A nanobody against ribosomal protein eL18, followed one mutation at a time

The target is eL18, a protein of the large ribosomal subunit; the chain used here may be only one domain of it.

Target sequence: MDGRQVASKHRGSQMSNPNSKTNAQLVDVINQLKAQSRETGSAVWRDVAIRLSKSRKNWAQPNLSRVSRHAPDGATILVPGKLLGSGEVSSNHTVAAYSVSNGAREKIEAAGGRIMTYGELMNENPSGKGVVILG

The binder is a nanobody, a single antibody domain that reaches its target mainly through three loops, CDR1 to CDR3.

Starting binder sequence: EVQLVESGGGTVQPGGSLRLSCEVSGTNLRILIGGWDRQAPGKQRELVATITSSDTTKYADSVKGRFAISRDKDKNTVYLEMNNLKPEDTAVYYCDVLISRPGRNFYEASWGQGTQVTVSS

Here is the predicted structure of the unmutated complex.
Amino acid sequence: MDGRQVASKHRGSQMSNPNSKTNAQLVDVINQLKAQSRETGSAVWRDVAIRLSKSRKNWAQPNLSRVSRHAPDGATILVPGKLLGSGEVSSNHTVAAYSVSNGAREKIEAAGGRIMTYGELMNENPSGKGVVILG
Amino acid sequence: EVQLVESGGGTVQPGGSLRLSCEVSGTNLRILIGGWDRQAPGKQRELVATITSSDTTKYADSVKGRFAISRDKDKNTVYLEMNNLKPEDTAVYYCDVLISRPGRNFYEASWGQGTQVTVSS
């Protein structure tokens, strides 16, 4: 049906299909993090907001091997990007990330851990005390 | 933002030696855990060695007795001395650190872009 070649510069951005709902969700997350930082005085949320404001190709993409390596048992992990499923984890971590691969979610939960949104983490730990940022 | 500068990689013959360095740039930071990972083509990234702020070390079984990790507290630098290198040690080696900063209540993990080590037979 829509097999036409759109070569006009005015239509080039329309041929990219950024999900405008997804972009609004990212902006909302960034604003929530900035607001939390202002309210609590804690720099951790602003640090994450700044990292998420960069191009997505520059976002963190740690895997579970990095979680296992850097986090004390039971530690809360904050990923300013995507958590990937390579590696193994044996400790019950709480992890908040922008996104989490299916493999990573399964392994975290199998070890007794949990996956949270940034908002859920900010509600549970408003100042971000003790979290480990995996950049 | 933490910046890591890795150096010391290169090509060496079996039985040779290399010394990797990782300088963590910045003021007002302390390295709590320093370490090195490696990733060979087609393999998962694996831990090679770690050193804590109390100088406790750990090594992968495959490198025990051949590699030695150390650090310079005054320069925020982590080293890996690699001796008796074998073709199976060929990989990209990544410096990894866990840091704290005075006055902050959270920690930061960071790692470098890696340095190539090639052991050619």
């Amino acid at each position: 049906m829509d097999g036409r070649q759109v070569a006009s510069k005015h239509r080039g951005s329309q041929m990219s299909n950024p999900n405008s709902k997804t972009n609004a969700q990212l902006v909302d997350v960034i604003n929530q993090l900035k607001a939390q930082s202002r309210e609590t005085g804690s720099a951790v949320w602003r640090d994450v907001a700044i990292r998420l404001s960069k191009s997505r190709k520059n976002w963190a993409q740690p895997n579970l091997s990095r979680v296992s390596r850097h986090a004390p048992d039971g530690a809360t992990i904050l990923v300013p990007g995507k958590l990937l499923g390579s590696g193994e984890v044996s400790s019950n971590h709480t992890v908040a990330a922008y996104s989490v691969s299916n493999g990573a979610r399964e392994k975290i939960e199998a070890a007794g851990g949990r996956i949270m949104t940034y908002g859920e983490l900010m509600n549970e730990n408003p100042s971000g005390k003790g979290v480990v940022i995996l950049g | 933002e933490v910046q890591l500068v890795e150096s010391g990689g290169g090509t060496v013959q079996p039985g040779g030696s290399l010394r990797l360095s990782c300088e963590v740039s910045g003021t007002n930071l302390r390295i709590l855990i320093g370490g090195w990972d490696r990733q060979a083509p087609g393999k998962q990234r694996e831990l090679v060695a770690t050193i804590t702020s109390s100088d406790t070390t750990k090594y992968a079984d495959s490198v025990k007795g051949r590699f030695a990790i150390s650090r310079d507290k005054d320069k925020n630098t982590v080293y890996l001395e690699m001796n008796n290198l074998k073709p199976e040690d060929t990989a990209v080696y990544y410096c990894d650190v866990l840091i704290s900063r005075p006055g902050r209540n959270f920690y930061e993990a960071s790692w470098g872009q890696g340095t190539q080590v090639t052991v050619s037979s």

Residues are numbered sequentially along each chain as shown, and Y107H means that Tyr107 becomes His. No measured affinity supports anything below: structures and outcomes alike are computed.

The site poses a mixed chemical problem. Target helices present the positive charges of Arg51, Arg66 and Arg69, with His70 nearby and Asp47 as a lone negative charge. Beside them runs a greasy stretch, Val131 to Leu134, whose backbone can also hydrogen-bond. A binder must answer both the charge and the grease. In the starting model, the binder's Asp37 and Asp96 form salt bridges with Arg69, while CDR3 residues 105 to 109 lie along the greasy stretch.

Trial 1. The mutation is Y107H, in CDR3. Tyr107 pairs through its backbone with the target's Val131 and Ile133, and its side chain rests on Val132. Binding to the target is what is examined for the Y107H variant, and the predicted result is a loss relative to the working design, which stays as it was. The model does not place His107 reliably, so the contacts cannot explain the loss.

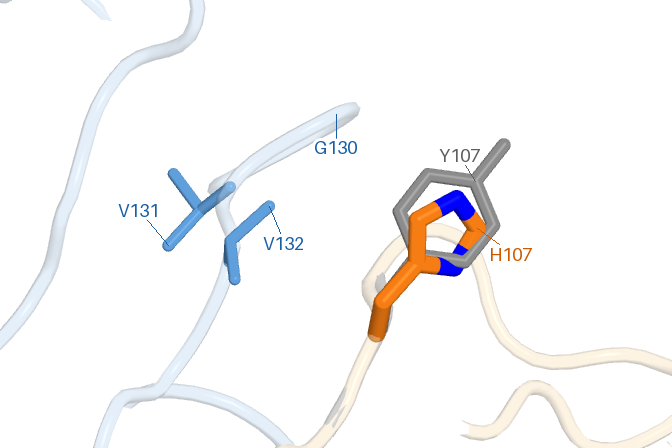
Close-up of Y107H near target residues Gly130, Val131 and Val132, with the old side chain in gray, the new one in orange and the target's residues in blue. Throughout, dashed lines are the polar contacts of just the one model drawn; some don't hold up in repeat predictions, and the text doesn't count them.

Trial 2. The mutation is G35W, at the end of CDR1. Gly35 has no side chain and only grazes the target's Arg69. As long as G35W is included, the binder is predicted to underperform the working design, which is kept. No dependable position emerges for Trp35. A likely reason is size: a large aromatic ring replaces the smallest residue in a spot already close to the target.

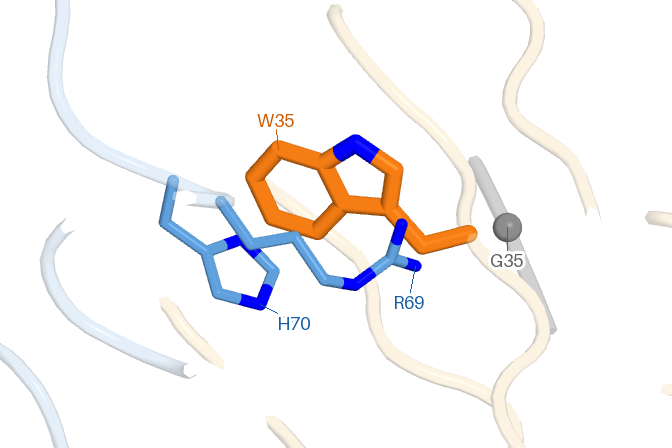
Close-up of G35W near target residues Arg69 and His70, with the variant laid onto the earlier design's pose.

Trial 3. Two CDR3 mutations come together, L98R and R104Y. Leu98 lightly touches the target's His70 and Val132, and Arg104 lies at the edge of Asp47. Seemingly, the double variant's predicted affinity for the target is lower than that of the working design, which does not change. Neither new side chain is placed with confidence. Charge may be to blame, since one mutation adds a positive group to an arginine-rich area and the other removes one near Asp47, but the pair cannot be untangled.

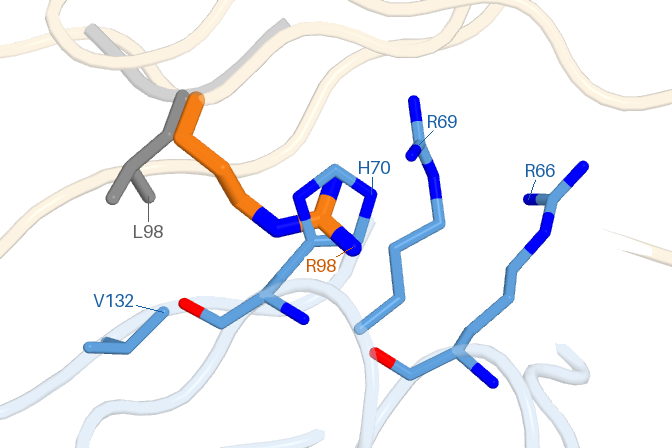
Close-up of L98R near target residues Arg66, Arg69, His70 and Val132, with the variant laid onto the earlier design's pose.

Trial 4. The mutation is Y107K, at the CDR3 position that pairs with Val131 and Ile133 and leans on Val132. Affinity annotation (Y107K): a large predicted improvement over the working design, so the mutation is carried forward. Lys107 keeps both backbone hydrogen bonds but loses the contact with Val132. Elsewhere, the binder's Asp96 now also bridges to Arg66 and hydrogen-bonds to His70, Leu98 settles against His70, and Trp111 leaves it. The gain may therefore come from Asp96's better-used negative charge rather than from the lysine side chain itself.

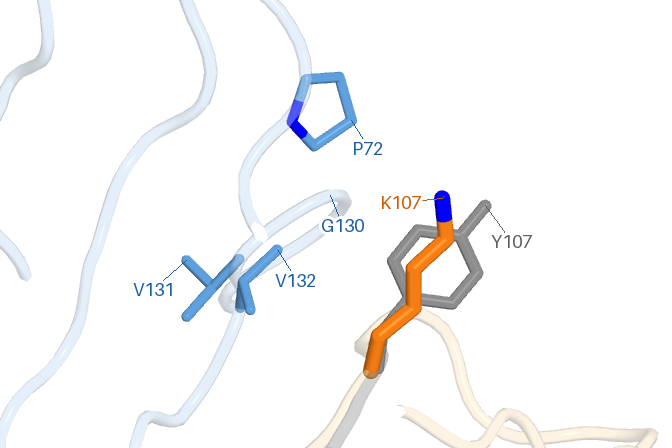
Close-up of Y107K near target residues Pro72, Gly130, Val131 and Val132.

Trial 5. The mutation is I33G, in CDR1, where Ile33 rests against the target's His70. The binder bearing I33G is predicted to stick to the target better than the working design, and it becomes the new one. Gly33 itself makes no lasting contact. Instead, the backbones of the binder's Trp36 and Ala49 now hydrogen-bond to Arg69, and Leu47 lies against it. Removing a bulky side chain may give Arg69 room to be held more closely.

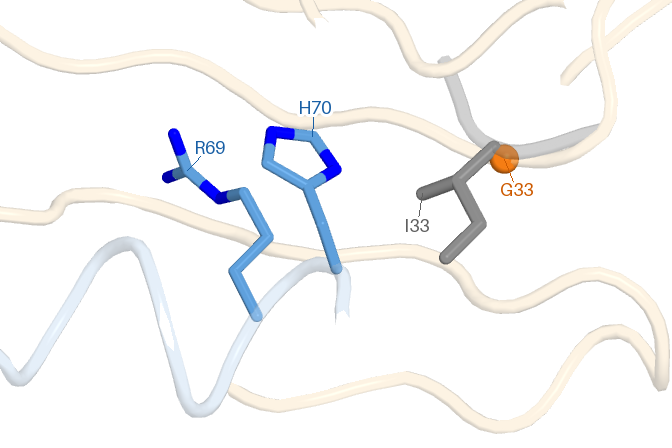
Close-up of I33G near target residues Arg69 and His70.

Trial 6. Two neighboring CDR3 mutations are made, F106S and K107E. Phe106 covers the target's Ala43, Val44, Val131 and Ile133, while Lys107 pairs by backbone with Val131 and Ile133. Binding to the target is what is examined for the F106S, K107E variant, and the predicted result is rough parity with the working design, which is retained. Ser106 touches only Val131, Glu107 keeps the backbone pairing, and the binder's Glu108 now reaches Ile133. The contacts do not show what offsets the lost aromatic surface.

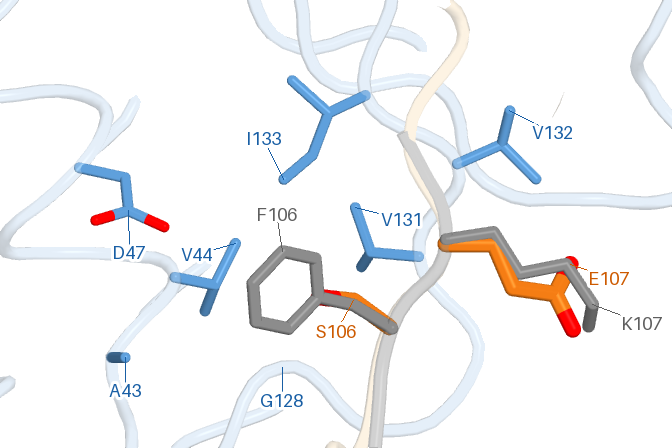
Close-up of F106S and K107E near target residues Ala43, Val44, Asp47, Gly128, Val131, Val132 and Ile133.

Trial 7. F106S is now paired with E108I. Phe106 has the greasy contacts just described; Glu108 forms a salt bridge with the target's Arg51 but sits near the like-charged Asp47. As long as F106S and E108I are included, the binder is predicted to outbind the working design, and both are carried forward. The pose shifts. Ile108 lies against His70, Val132 and Leu134 and pairs by backbone with Ile133 and Gly135, while Ser106 pairs by backbone with Ile133. The binder's Asp37 gains a salt bridge with Arg66, and Asn105 moves from Ser127 and Lys129 to Val44 and the backbone of Gly128; Leu47 leaves Arg69. A greasy isoleucine plausibly suits this patch better than a charged glutamate, though the two mutations share the credit.

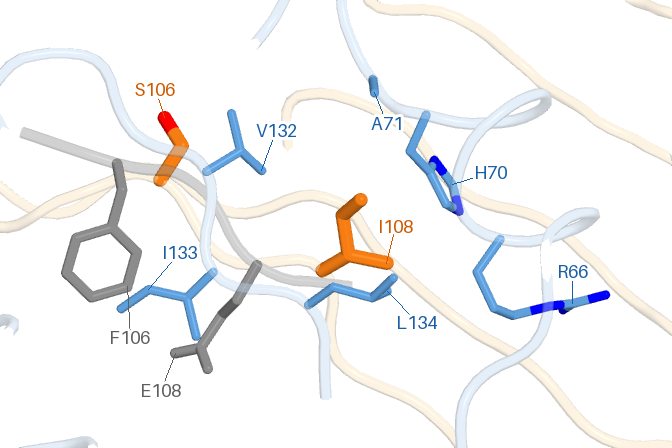
Close-up of E108I and F106S near target residues Arg66, His70, Ala71, Val132, Ile133 and Leu134, with the old binder laid onto the new pose.

Trial 8. The mutations are L29I in CDR1 and K107E in CDR3. Leu29 has no lasting contact with the target; Lys107 touches Ile133 but sits near the like-charged Arg51. Seemingly, the double variant's predicted affinity is about the same as that of the working design, which stays in place. Ile29 is as idle as Leu29. Glu107 keeps Ile133 and gains a salt bridge with Arg51, but now sits near the like-charged Asp47. Ile108 reaches Arg66, while Asp96 loses His70 and Trp111 loses Arg66. The benefits and costs of the reversed charge may roughly cancel.

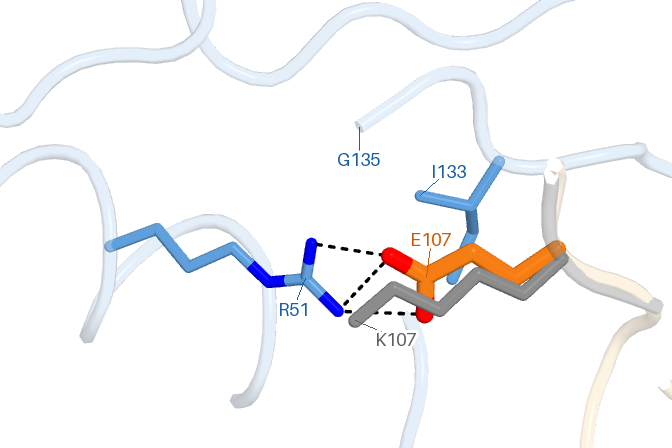
Close-up of K107E near target residues Arg51, Ile133 and Gly135.

Trial 9. The mutation is L98M, in CDR3, where Leu98 lies against the target's His70. Affinity annotation (L98M): a large predicted decline from the working design, which is unchanged. Met98 keeps His70 and even adds Val132. Other contacts appear too: Leu47 with Arg69, Arg101 with Asp47, and Asn105 with Lys129. But Asp37 loses its salt bridge with Arg66, and Asn105 loses Val44 and the backbone of Gly128. The harm seems to lie in these losses, though why so mild a swap causes them is unclear.

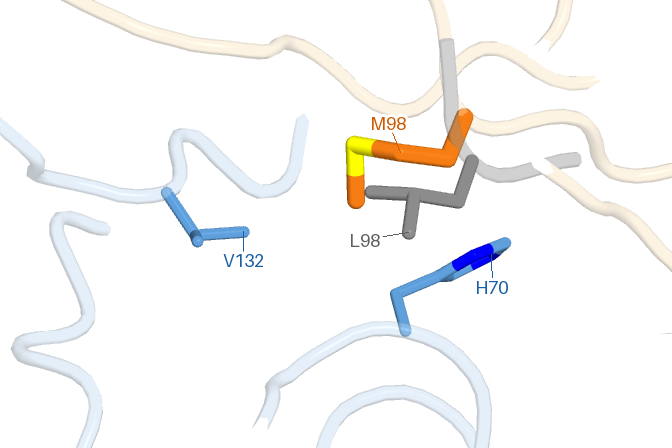
Close-up of L98M near target residues His70 and Val132.

Trial 10. The mutation is N105A, in CDR3. Asn105 sits against the target's Val44, Val131 and Ile133, and its side chain hydrogen-bonds to the backbones of Gly128 and Val131. The binder bearing N105A is predicted to stick to the target far worse than the working design, which is kept. Ala105 has no reliable modelled position. The probable reason is polarity: alanine's side chain cannot form those hydrogen bonds.

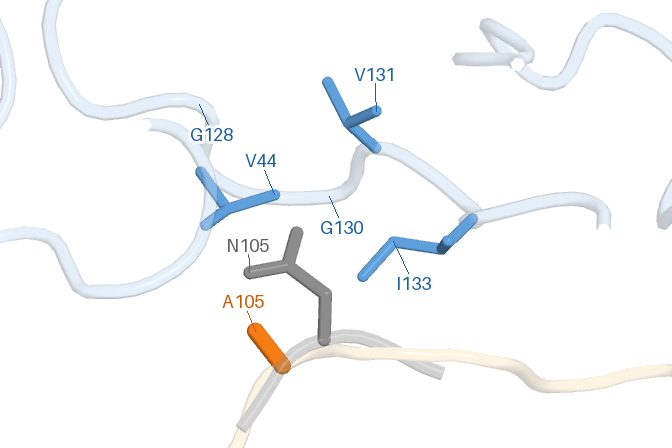
Close-up of N105A near target residues Val44, Gly128, Gly130, Val131 and Ile133, with the variant laid onto the earlier design's pose.

Trial 11. The mutations are G34R in CDR1 and S106E in CDR3. Gly34 grazes the target's Arg69 and His70, and Ser106 pairs by backbone with Ile133. Binding to the target is what is examined for the G34R, S106E variant, and the predicted result is a large loss relative to the working design, which stands. The pose shifts. Arg34 finds no lasting contact, and Glu106 touches Val44 and Val131 but sits near the like-charged Asp47. Asn105 moves to Lys129, and Lys107 pairs by backbone with Val131 and Ile133. The hold on Arg69 by the Trp36 and Ala49 backbones is lost, as is the Asp37 bridge to Arg66. Each mutation brings a charge close to its like, a plausible cause that cannot be assigned to either one.

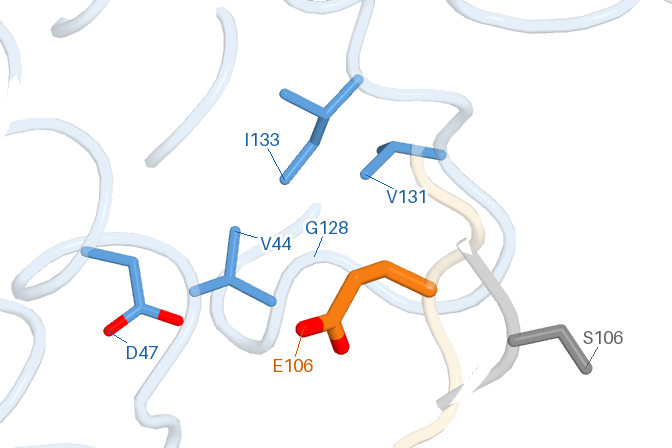
Close-up of S106E near target residues Val44, Asp47, Gly128, Val131 and Ile133, with the old binder laid onto the new pose.

Trial 12. The mutation is N105L, at the CDR3 position that touches Val44, Val131 and Ile133 and hydrogen-bonds to the backbones of Gly128 and Val131. As long as N105L is included, the binder is predicted to underperform the working design by a wide margin, so nothing is carried forward. Leu105 is not placed with confidence. Leucine is close to asparagine in size but nonpolar, which again suggests that the hydrogen bonds matter.

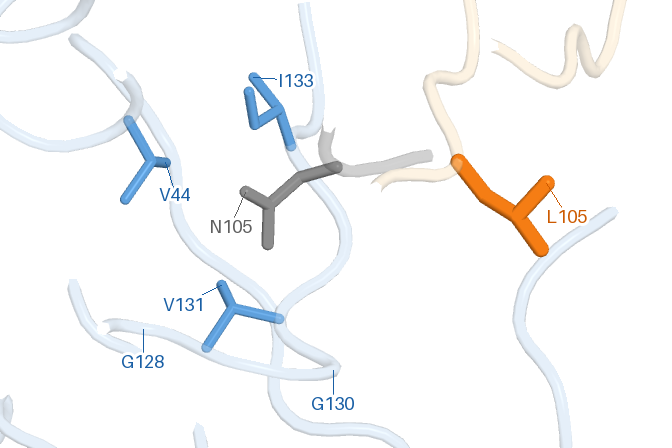
Close-up of N105L near target residues Val44, Gly128, Gly130, Val131 and Ile133, with the variant laid onto the earlier design's pose.

Trial 13. The mutation is S110Q, at the end of CDR3, where Ser110 just reaches the target's Arg66. Seemingly, the S110Q variant's predicted affinity is much lower than that of the working design, which remains. The pose shifts. Gln110 hydrogen-bonds to Arg51, Arg101 bridges to Asp47, Arg104 meets Ala43 and Asn105 meets Lys129. In exchange, the Trp36 and Ala49 backbones let go of Arg69, and Asp37 loses Arg66. The longer side chain may push the binder out of its better position.

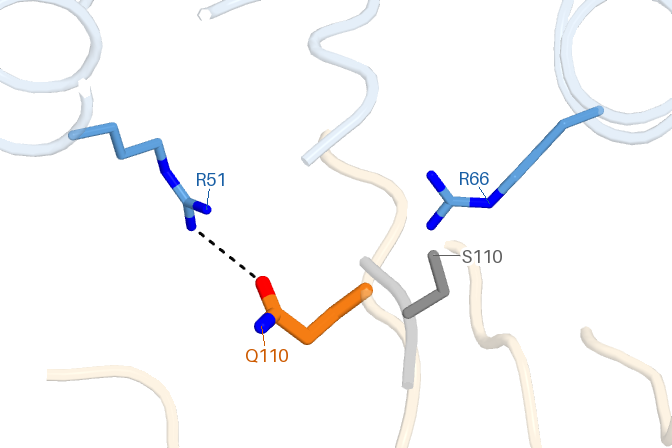
Close-up of S110Q near target residues Arg51 and Arg66, with the old binder laid onto the new pose.

Trial 14. The mutations are T50Q in CDR2 and S106Y in CDR3. Thr50 hydrogen-bonds to the target's Arg69 and rests against it; Ser106 pairs by backbone with Ile133. Affinity annotation (T50Q, S106Y): a large predicted decline from the working design, which is retained. The pose shifts. Gln50 keeps only the hydrogen bond, while Tyr106 covers Ala43, Val44, Val131 and Ile133 and hydrogen-bonds to Asp47. Asn105 leaves Val44 and the backbones of Gly128 and Val131 for Ser127, Lys129 and Gly130. The bulky tyrosine may displace Asn105, but T50Q could also contribute.

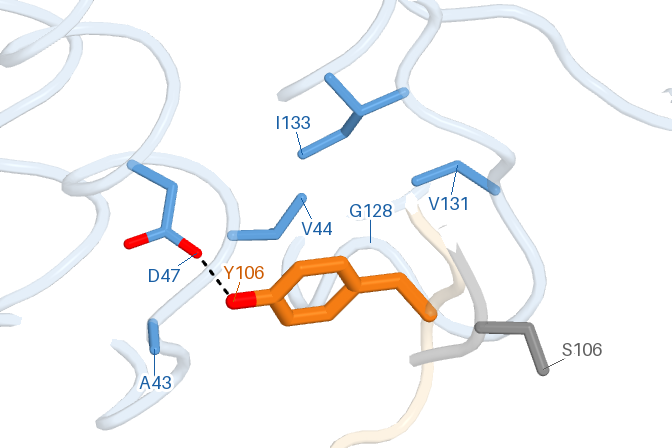
Close-up of S106Y near target residues Ala43, Val44, Asp47, Gly128, Val131 and Ile133, with the old binder laid onto the new pose.

Trial 15. The mutation is N105Y, at the asparagine that touches Val44, Val131 and Ile133 and hydrogen-bonds to the backbones of Gly128 and Val131. The binder bearing N105Y is predicted to stick to the target far worse than the working design, which does not change. Tyr105 lies instead against Ser42, Ser127 and Lys129 and pairs by backbone with Gly130. Arg104 meets Ala43, Ser106 touches Val131 but loses its pairing with Ile133, and Lys107 pairs by backbone with Val131 and moves away from Arg51. Asp37 loses Arg66. Tyrosine is probably too large to take asparagine's place and make its hydrogen bonds.

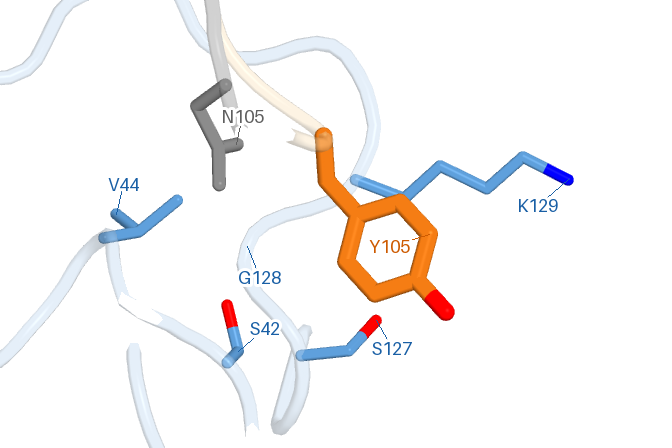
Close-up of N105Y near target residues Ser42, Val44, Ser127, Gly128 and Lys129, with the old binder laid onto the new pose.

Trial 16. The mutation is I108Y, in CDR3. Ile108 lies against the target's His70, Val132 and Leu134 and pairs by backbone with Ile133 and Gly135. Binding to the target is what is examined for the I108Y variant, and the predicted result is a loss relative to the working design, which is kept. Tyr108 touches only Ile133. Leu47 meets Arg69, Asn105 pairs by backbone with Gly130 and Ser106 touches Val131, but Asp37 loses Arg66, and Asn105 loses Val44 and the backbone of Gly128. A larger, more polar side chain probably fits this greasy patch less well.

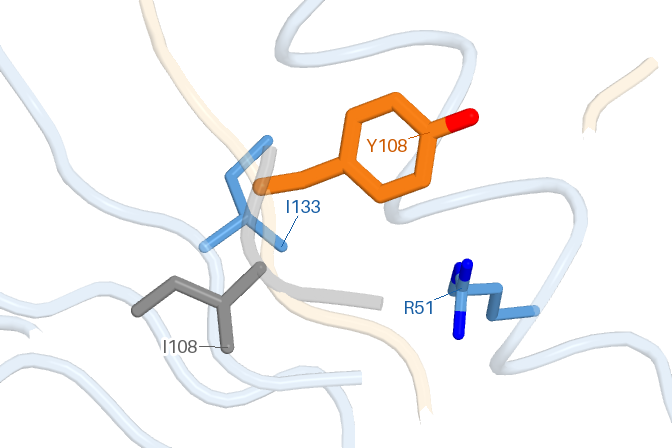
Close-up of I108Y near target residues Arg51 and Ile133, with the old binder laid onto the new pose.

The best design overall is the one formed in trial 7, which carries I33G, F106S, Y107K and E108I. It is predicted to bind far better than the starting design.

Final binder sequence: EVQLVESGGGTVQPGGSLRLSCEVSGTNLRILGGGWDRQAPGKQRELVATITSSDTTKYADSVKGRFAISRDKDKNTVYLEMNNLKPEDTAVYYCDVLISRPGRNSKIASWGQGTQVTVSS

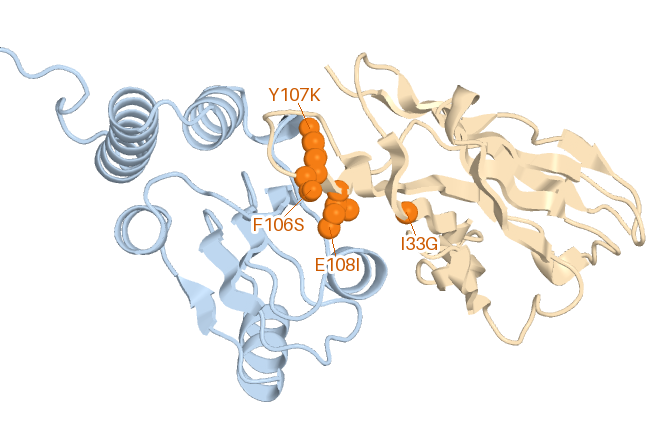
The whole final complex, with the target in pale blue, the binder in pale orange and the side chains that differ from the start as orange spheres.

What this target wants from a binder

The predictions favor a negative charge facing the target's arginines. In the final model, Asp37 and Asp96 both bridge to Arg66 and Arg69, while Thr50 and the backbones of Trp36 and Ala49 also hold Arg69. On the other side, Arg104 answers Asp47.

Position 105 calls for a compact polar side chain that can reach the backbones of Gly128 and Val131. Asparagine does this, and alanine, leucine and tyrosine are all predicted to be far worse. Position 108 favors a greasy residue of moderate size: isoleucine is predicted to beat tyrosine, and it also replaces glutamate to advantage, though alongside F106S. At position 98, leucine is strongly preferred to methionine; arginine also fares worse there, but only together with R104Y.

At position 107, lysine is predicted to be much better than tyrosine, and histidine worse than tyrosine. Glutamate roughly matches lysine, though only in variants with a second mutation. Serine at 106 belongs to the best design, but its own share of the gain is unproven; glutamate and tyrosine there appear only in losing pairs.

Small residues are favored where the binder sits close to the target: glycine at 33 over isoleucine, glycine at 35 over tryptophan, and serine at 110 over glutamine. The predictions advise against bulk at these points, against like charges facing each other, and against any change that pulls Asn105 or Asp37 from its place.